Interviewer: The target is a DUF4258 domain-containing protein from Gemmatimonadota.

Target sequence: MGFSEAKRVVVAALRKGNFEHEARETLAEKNLLAVGDVDASEVAGLVLKTRSEDYGESPHHWDQSVVVHTFTPTVREERWYIKVYFVETDGEDRKAMFISVHRAGD

Starting minibinder: SEELKRRLREKFREFMEFVRRNGKRDDEELARRFEREFERLVERIALVRIHYLLQRILRDFGLPERELFRYFGDIFPQ

Designer: Every structure and binding outcome here is computed rather than measured.

Interviewer: Does V48→A in the binder give the target a stronger partner?

Designer: No, a weaker one is predicted. V48, in helix 3, nestles among the target's H60, W62, D63, V66 and Y85. Alanine keeps the backbone hydrogen bond to D63 but reaches none of the others, so it is probably too small for this site.

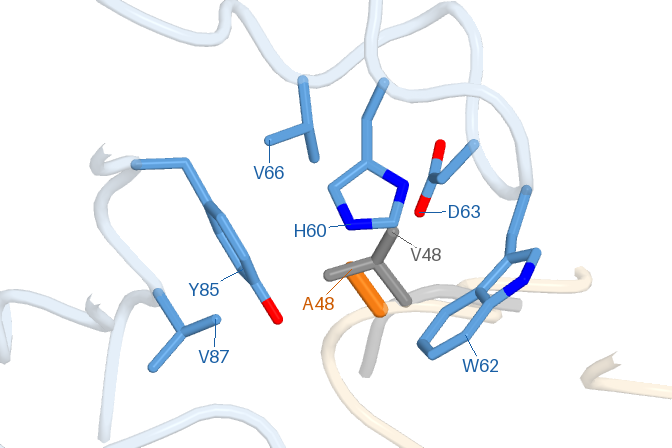
V48→A near target H60, W62, D63, V66 and Y85, with the old side chain gray, the new one orange and target residues blue. The close-ups each come from a single predicted structure, whose polar contacts are dashed; some don't hold up in repeat predictions, and the text doesn't count them.

Interviewer: Is L47→H expected to increase affinity?

Designer: No, a decrease is expected. L47, also in helix 3, lies against target W62 and makes a backbone hydrogen bond to D63. Histidine still meets W62, but that bond goes, and binder V48 and R49 lose contacts too. The more polar ring may seat this stretch less well.

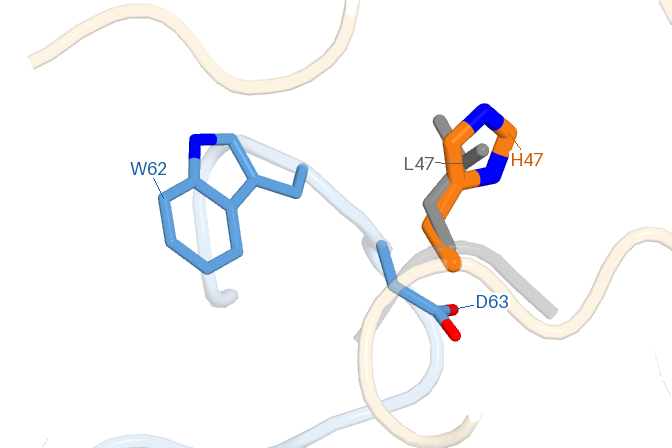
L47→H beside target W62 and D63.

Interviewer: Does F69→W/F76→A tend to improve or spoil binding?

Designer: It spoils it badly in the prediction. F69, in helix 4, covers target A23, R24 and E25, while F76, in the following loop, rests on target W62. The variant has no reliable placement, and I can't separate the added bulk at 69 from the missing ring at 76.

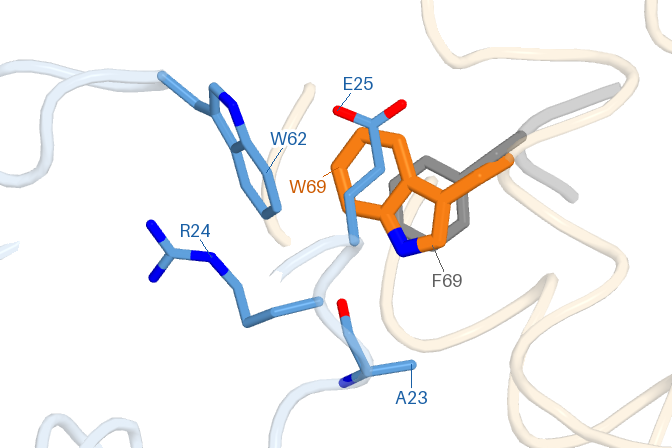
F69→W with target A23, R24, E25 and W62.

Interviewer: Does V48→T leave affinity intact?

Designer: No, predicted affinity drops. Threonine has nearly valine's shape and even adds a hydrogen bond to target D63, but it loses touch with W62. Taken with alanine, this suggests the site prefers a side chain that both fills it and is nonpolar.

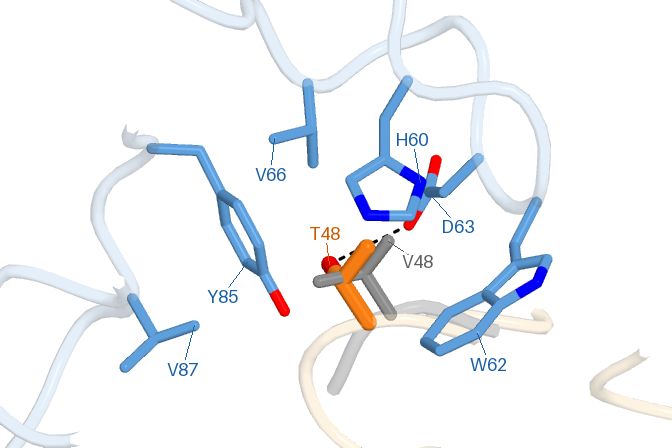
V48→T among target H60, W62, D63, V66 and Y85.

Interviewer: Does Y52→E raise, lower or preserve binding?

Designer: It lowers modelled binding sharply. Y52, in helix 3, hydrogen-bonds to target E20 and lies across V87, T89, K95 and M97. Glutamate gains a salt bridge to K95, but puts a negative charge beside E20, and the binder's R56 and R59 end up near the positive K95. Repulsion and the lost ring probably outweigh the gain.

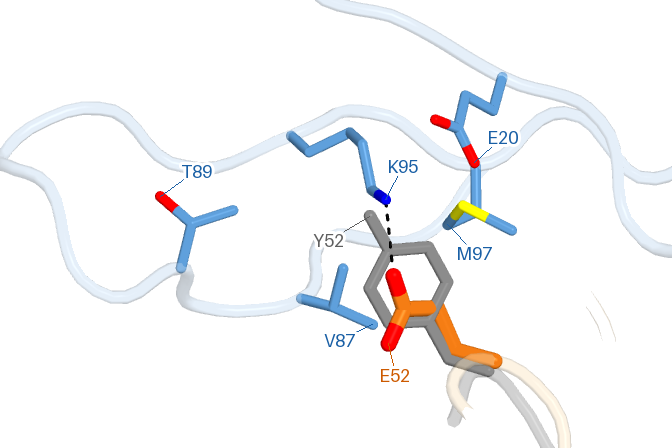
Y52→E with target E20, V87, T89, K95 and M97.

Interviewer: What does F76→Q do to binding?

Designer: It greatly weakens predicted binding, leaving no dependable model of the complex. This time position 76 changes alone, so I infer that a flexible, polar amide is a poor substitute for the ring against target W62.

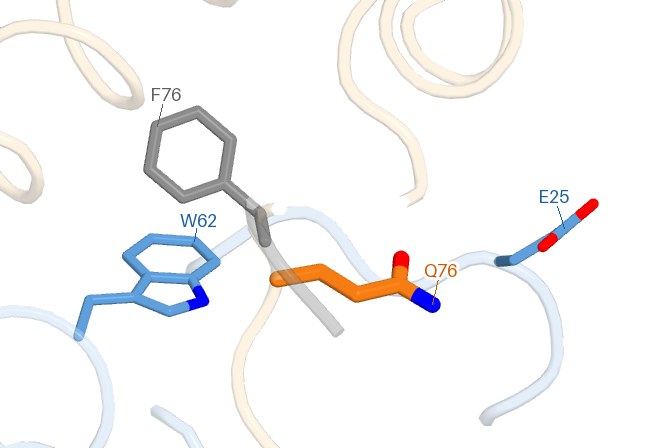
F76→Q near target E25 and W62.

Interviewer: Would H51→L/Q55→V make a stronger partner than the baseline?

Designer: No, the model gives a weaker one. In helix 3, H51 hydrogen-bonds to the target backbone at A23, and Q55 at H21 and A23. Neither replacement side chain can do that. Leucine keeps H51's contacts with target E22, A23 and W62, while valine only grazes A23. The lost bonds may matter, but the two mutations aren't separated.

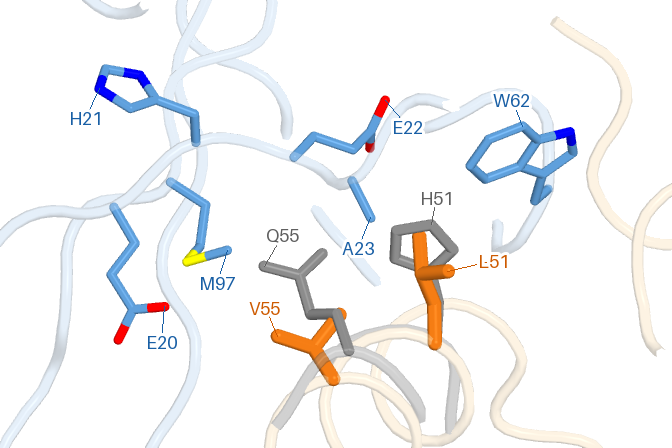
H51→L/Q55→V with target H21, E22, A23 and W62.

Interviewer: Should we expect higher affinity from I45→G/R59→Y?

Designer: Yes, an increase is expected, and this becomes the baseline. Position 45, in the loop before helix 3, only brushes target D63 with either residue. In that helix, tyrosine gives up R59's salt bridge to target E20 and finds no lasting partner. Binder Q78 gains a backbone hydrogen bond to target R24, while H51 loses its hold on A23. These contacts don't explain the gain, and neither mutation can take the credit alone.

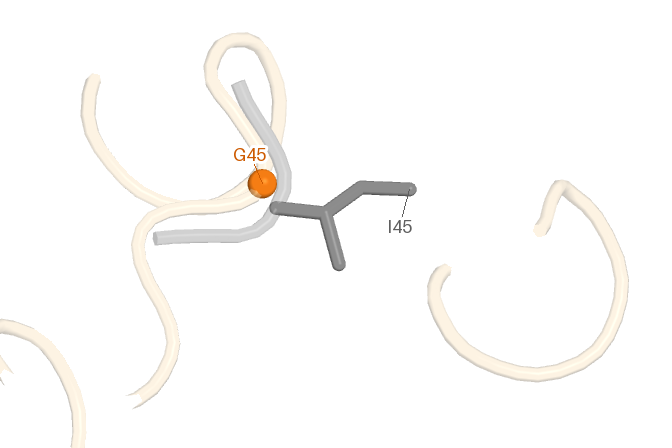
I45→G, with no target residue close enough to be drawn.

Interviewer: On that baseline, does F76→S improve or spoil binding?

Designer: It is predicted to spoil it severely, and the binder can't be placed with any certainty. Small, polar serine offers little surface to target W62, so, like glutamine, it probably can't replace the ring.

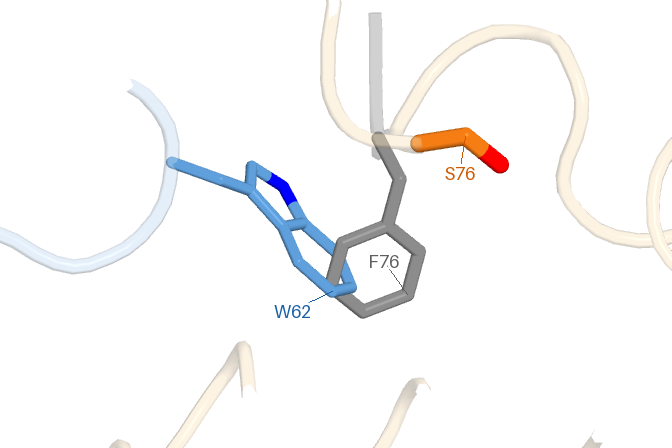
F76→S beside target W62.

Interviewer: Does affinity stay intact with F76→Y?

Designer: Yes, predicted affinity is about the same. Tyrosine keeps an aromatic ring against target W62, and its hydroxyl seems to be tolerated. Binder E65 also comes to touch target A23, without a clear benefit, so the baseline keeps F76.

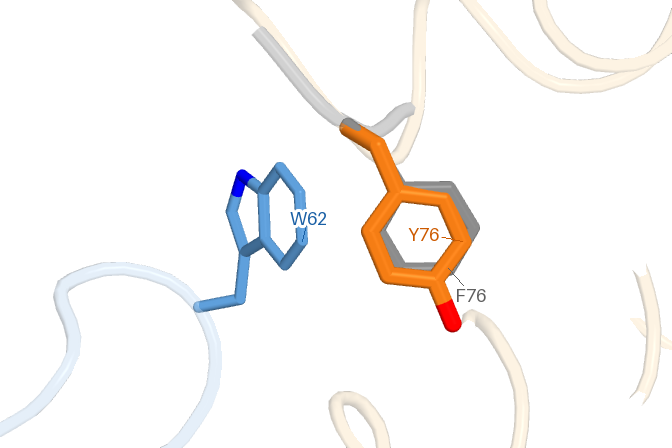
F76→Y beside target W62.

Interviewer: Is binding raised, lowered or preserved by V48→T/P77→R?

Designer: Lowered a great deal, by the prediction. Threonine again trades contact with target W62 for a hydrogen bond to D63. In the terminal loop, arginine forms a salt bridge to target E25 but loses P77's backbone hydrogen bond to W62, and binder Q78 loses its bonds to target R24 and E25. V48→T cost less on the earlier baseline, which hints that removing the rigid proline adds harm.

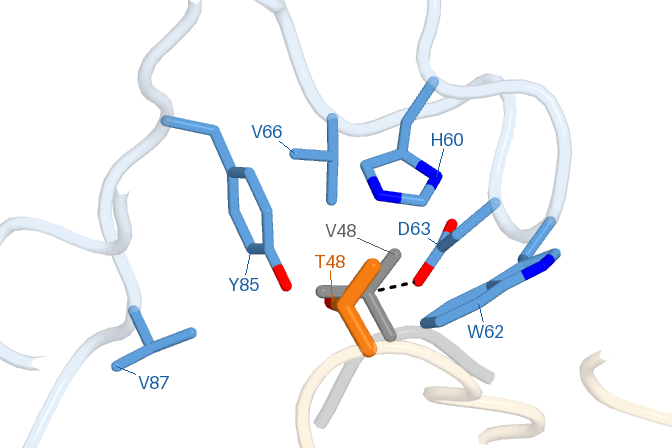
V48→T among target H60, W62, D63, V66 and Y85.

Interviewer: What effect does A46→K have?

Designer: Nothing notable; computed binding holds steady. This loop position only skims target D63, and lysine forms no salt bridge there. Elsewhere, binder R56 pairs with target E20, while Q78 loses its backbone bond to target R24. The baseline keeps A46.

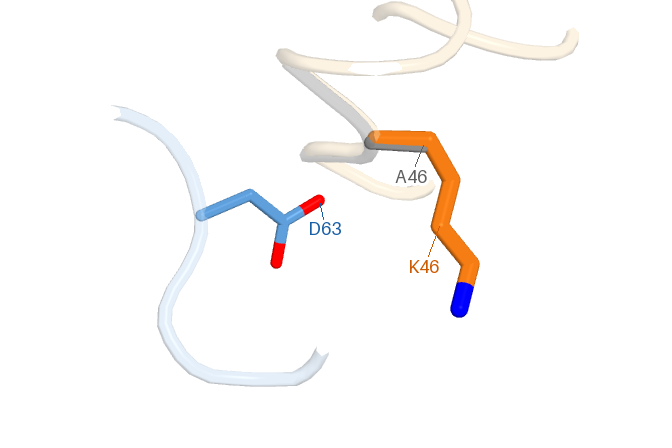
A46→K near target D63.

Interviewer: Does the target get a stronger partner from Y52→D/F76→M?

Designer: No, a far weaker one is predicted, with no trustworthy bound arrangement. Aspartate would bring negative charge toward target E20 and remove the ring covering V87 and M97. Methionine is hydrophobic but offers target W62 no flat face. Either could be responsible.

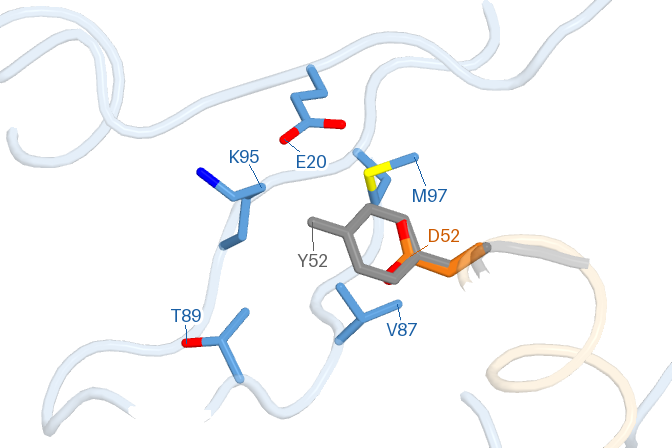
Y52→D laid onto the earlier design's pose, with target E20, V87, T89, K95 and M97.

Interviewer: Is V48→Y/F69→Q expected to increase affinity?

Designer: No, a large decrease is expected, and the binder's position becomes uncertain. Tyrosine may be too big for valine's site by target V66 and Y85, while glutamine removes the ring over target A23, R24 and E25. I can't apportion the loss.

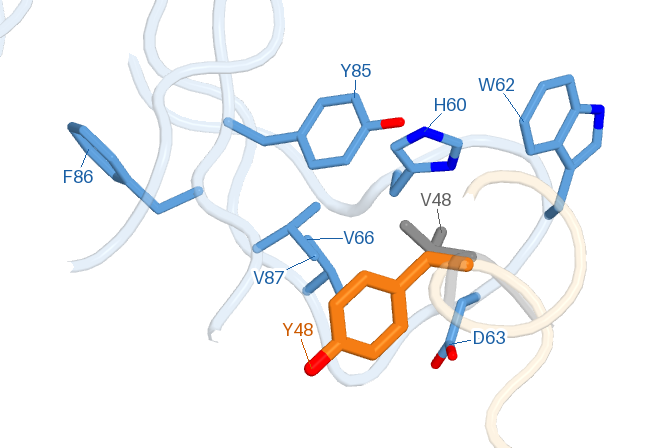
V48→Y among target H60, W62, D63, V66 and Y85.

Interviewer: Does Y52→F/Q78→W tend to help or harm binding?

Designer: It does heavy harm in the model, which settles on no convincing complex. Phenylalanine lacks the hydroxyl for bonding to target E20. Tryptophan puts a bulky ring at the binder's end, where Q78 hydrogen-bonds to target R24 and E25. This pair doesn't show that the hydroxyl itself is essential.

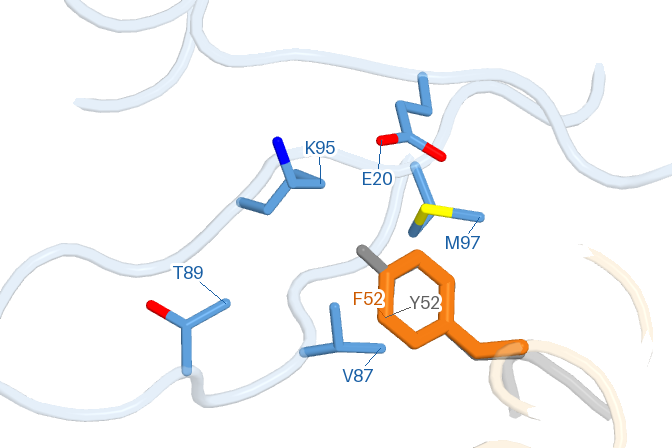
Y52→F with target E20, V87, T89, K95 and M97.

Interviewer: Does L47→W leave affinity intact?

Designer: No, predicted affinity actually increases, so it joins the baseline. Tryptophan lies against target W62 and, unlike histidine, keeps the backbone hydrogen bond to D63. Binder Y52 also picks up target T89, and E65 picks up target A23. A broad, largely nonpolar ring probably suits W62 better than leucine or histidine does.

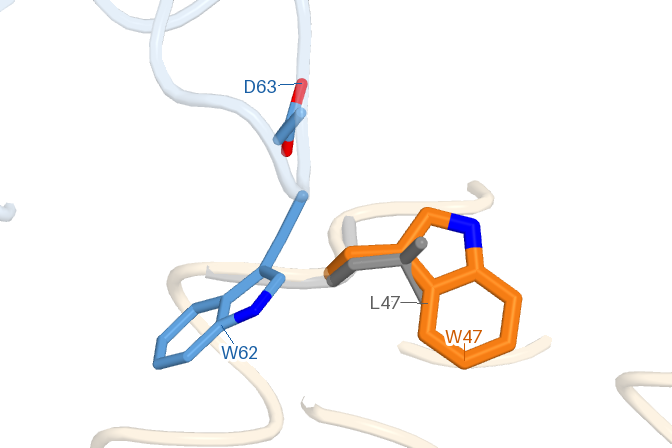
L47→W beside target W62 and D63.

Interviewer: Which design is best overall?

Designer: The one carrying I45→G/L47→W/R59→Y, predicted to bind far better than the start, with a confidently modelled interface.

Final sequence: SEELKRRLREKFREFMEFVRRNGKRDDEELARRFEREFERLVERGAWVRIHYLLQRILYDFGLPERELFRYFGDIFPQ

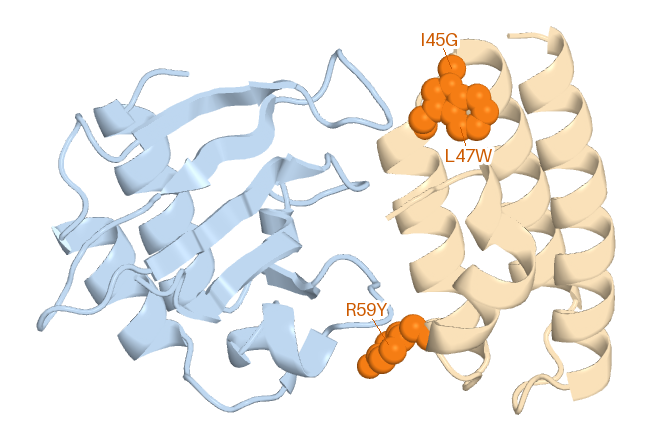
The whole final complex, with the target pale blue, the binder pale orange and side chains that differ from the start as orange spheres.

Interviewer: What does this target want from a binder?

Designer: The predictions favor aromatic rings against target W62: tryptophan at binder position 47, and phenylalanine or tyrosine at 76. At 48 they favor valine over alanine or threonine, filling the site by target H60, V66 and Y85. At 52 they favor tyrosine, which bonds to target E20 while covering V87 and M97.

Binder H51, Q55, F69, P77 and Q78 line the target loops around A23 and W62 and look worth keeping, though each was changed only in a pair. Position 46 tolerates lysine, and R59's salt bridge appears dispensable, at least alongside G45.

The predictions argue against histidine at 47, negative charge at 52 and nonaromatic polar residues at 76. They also warn against giving up a close nonpolar fit for an extra hydrogen bond or salt bridge.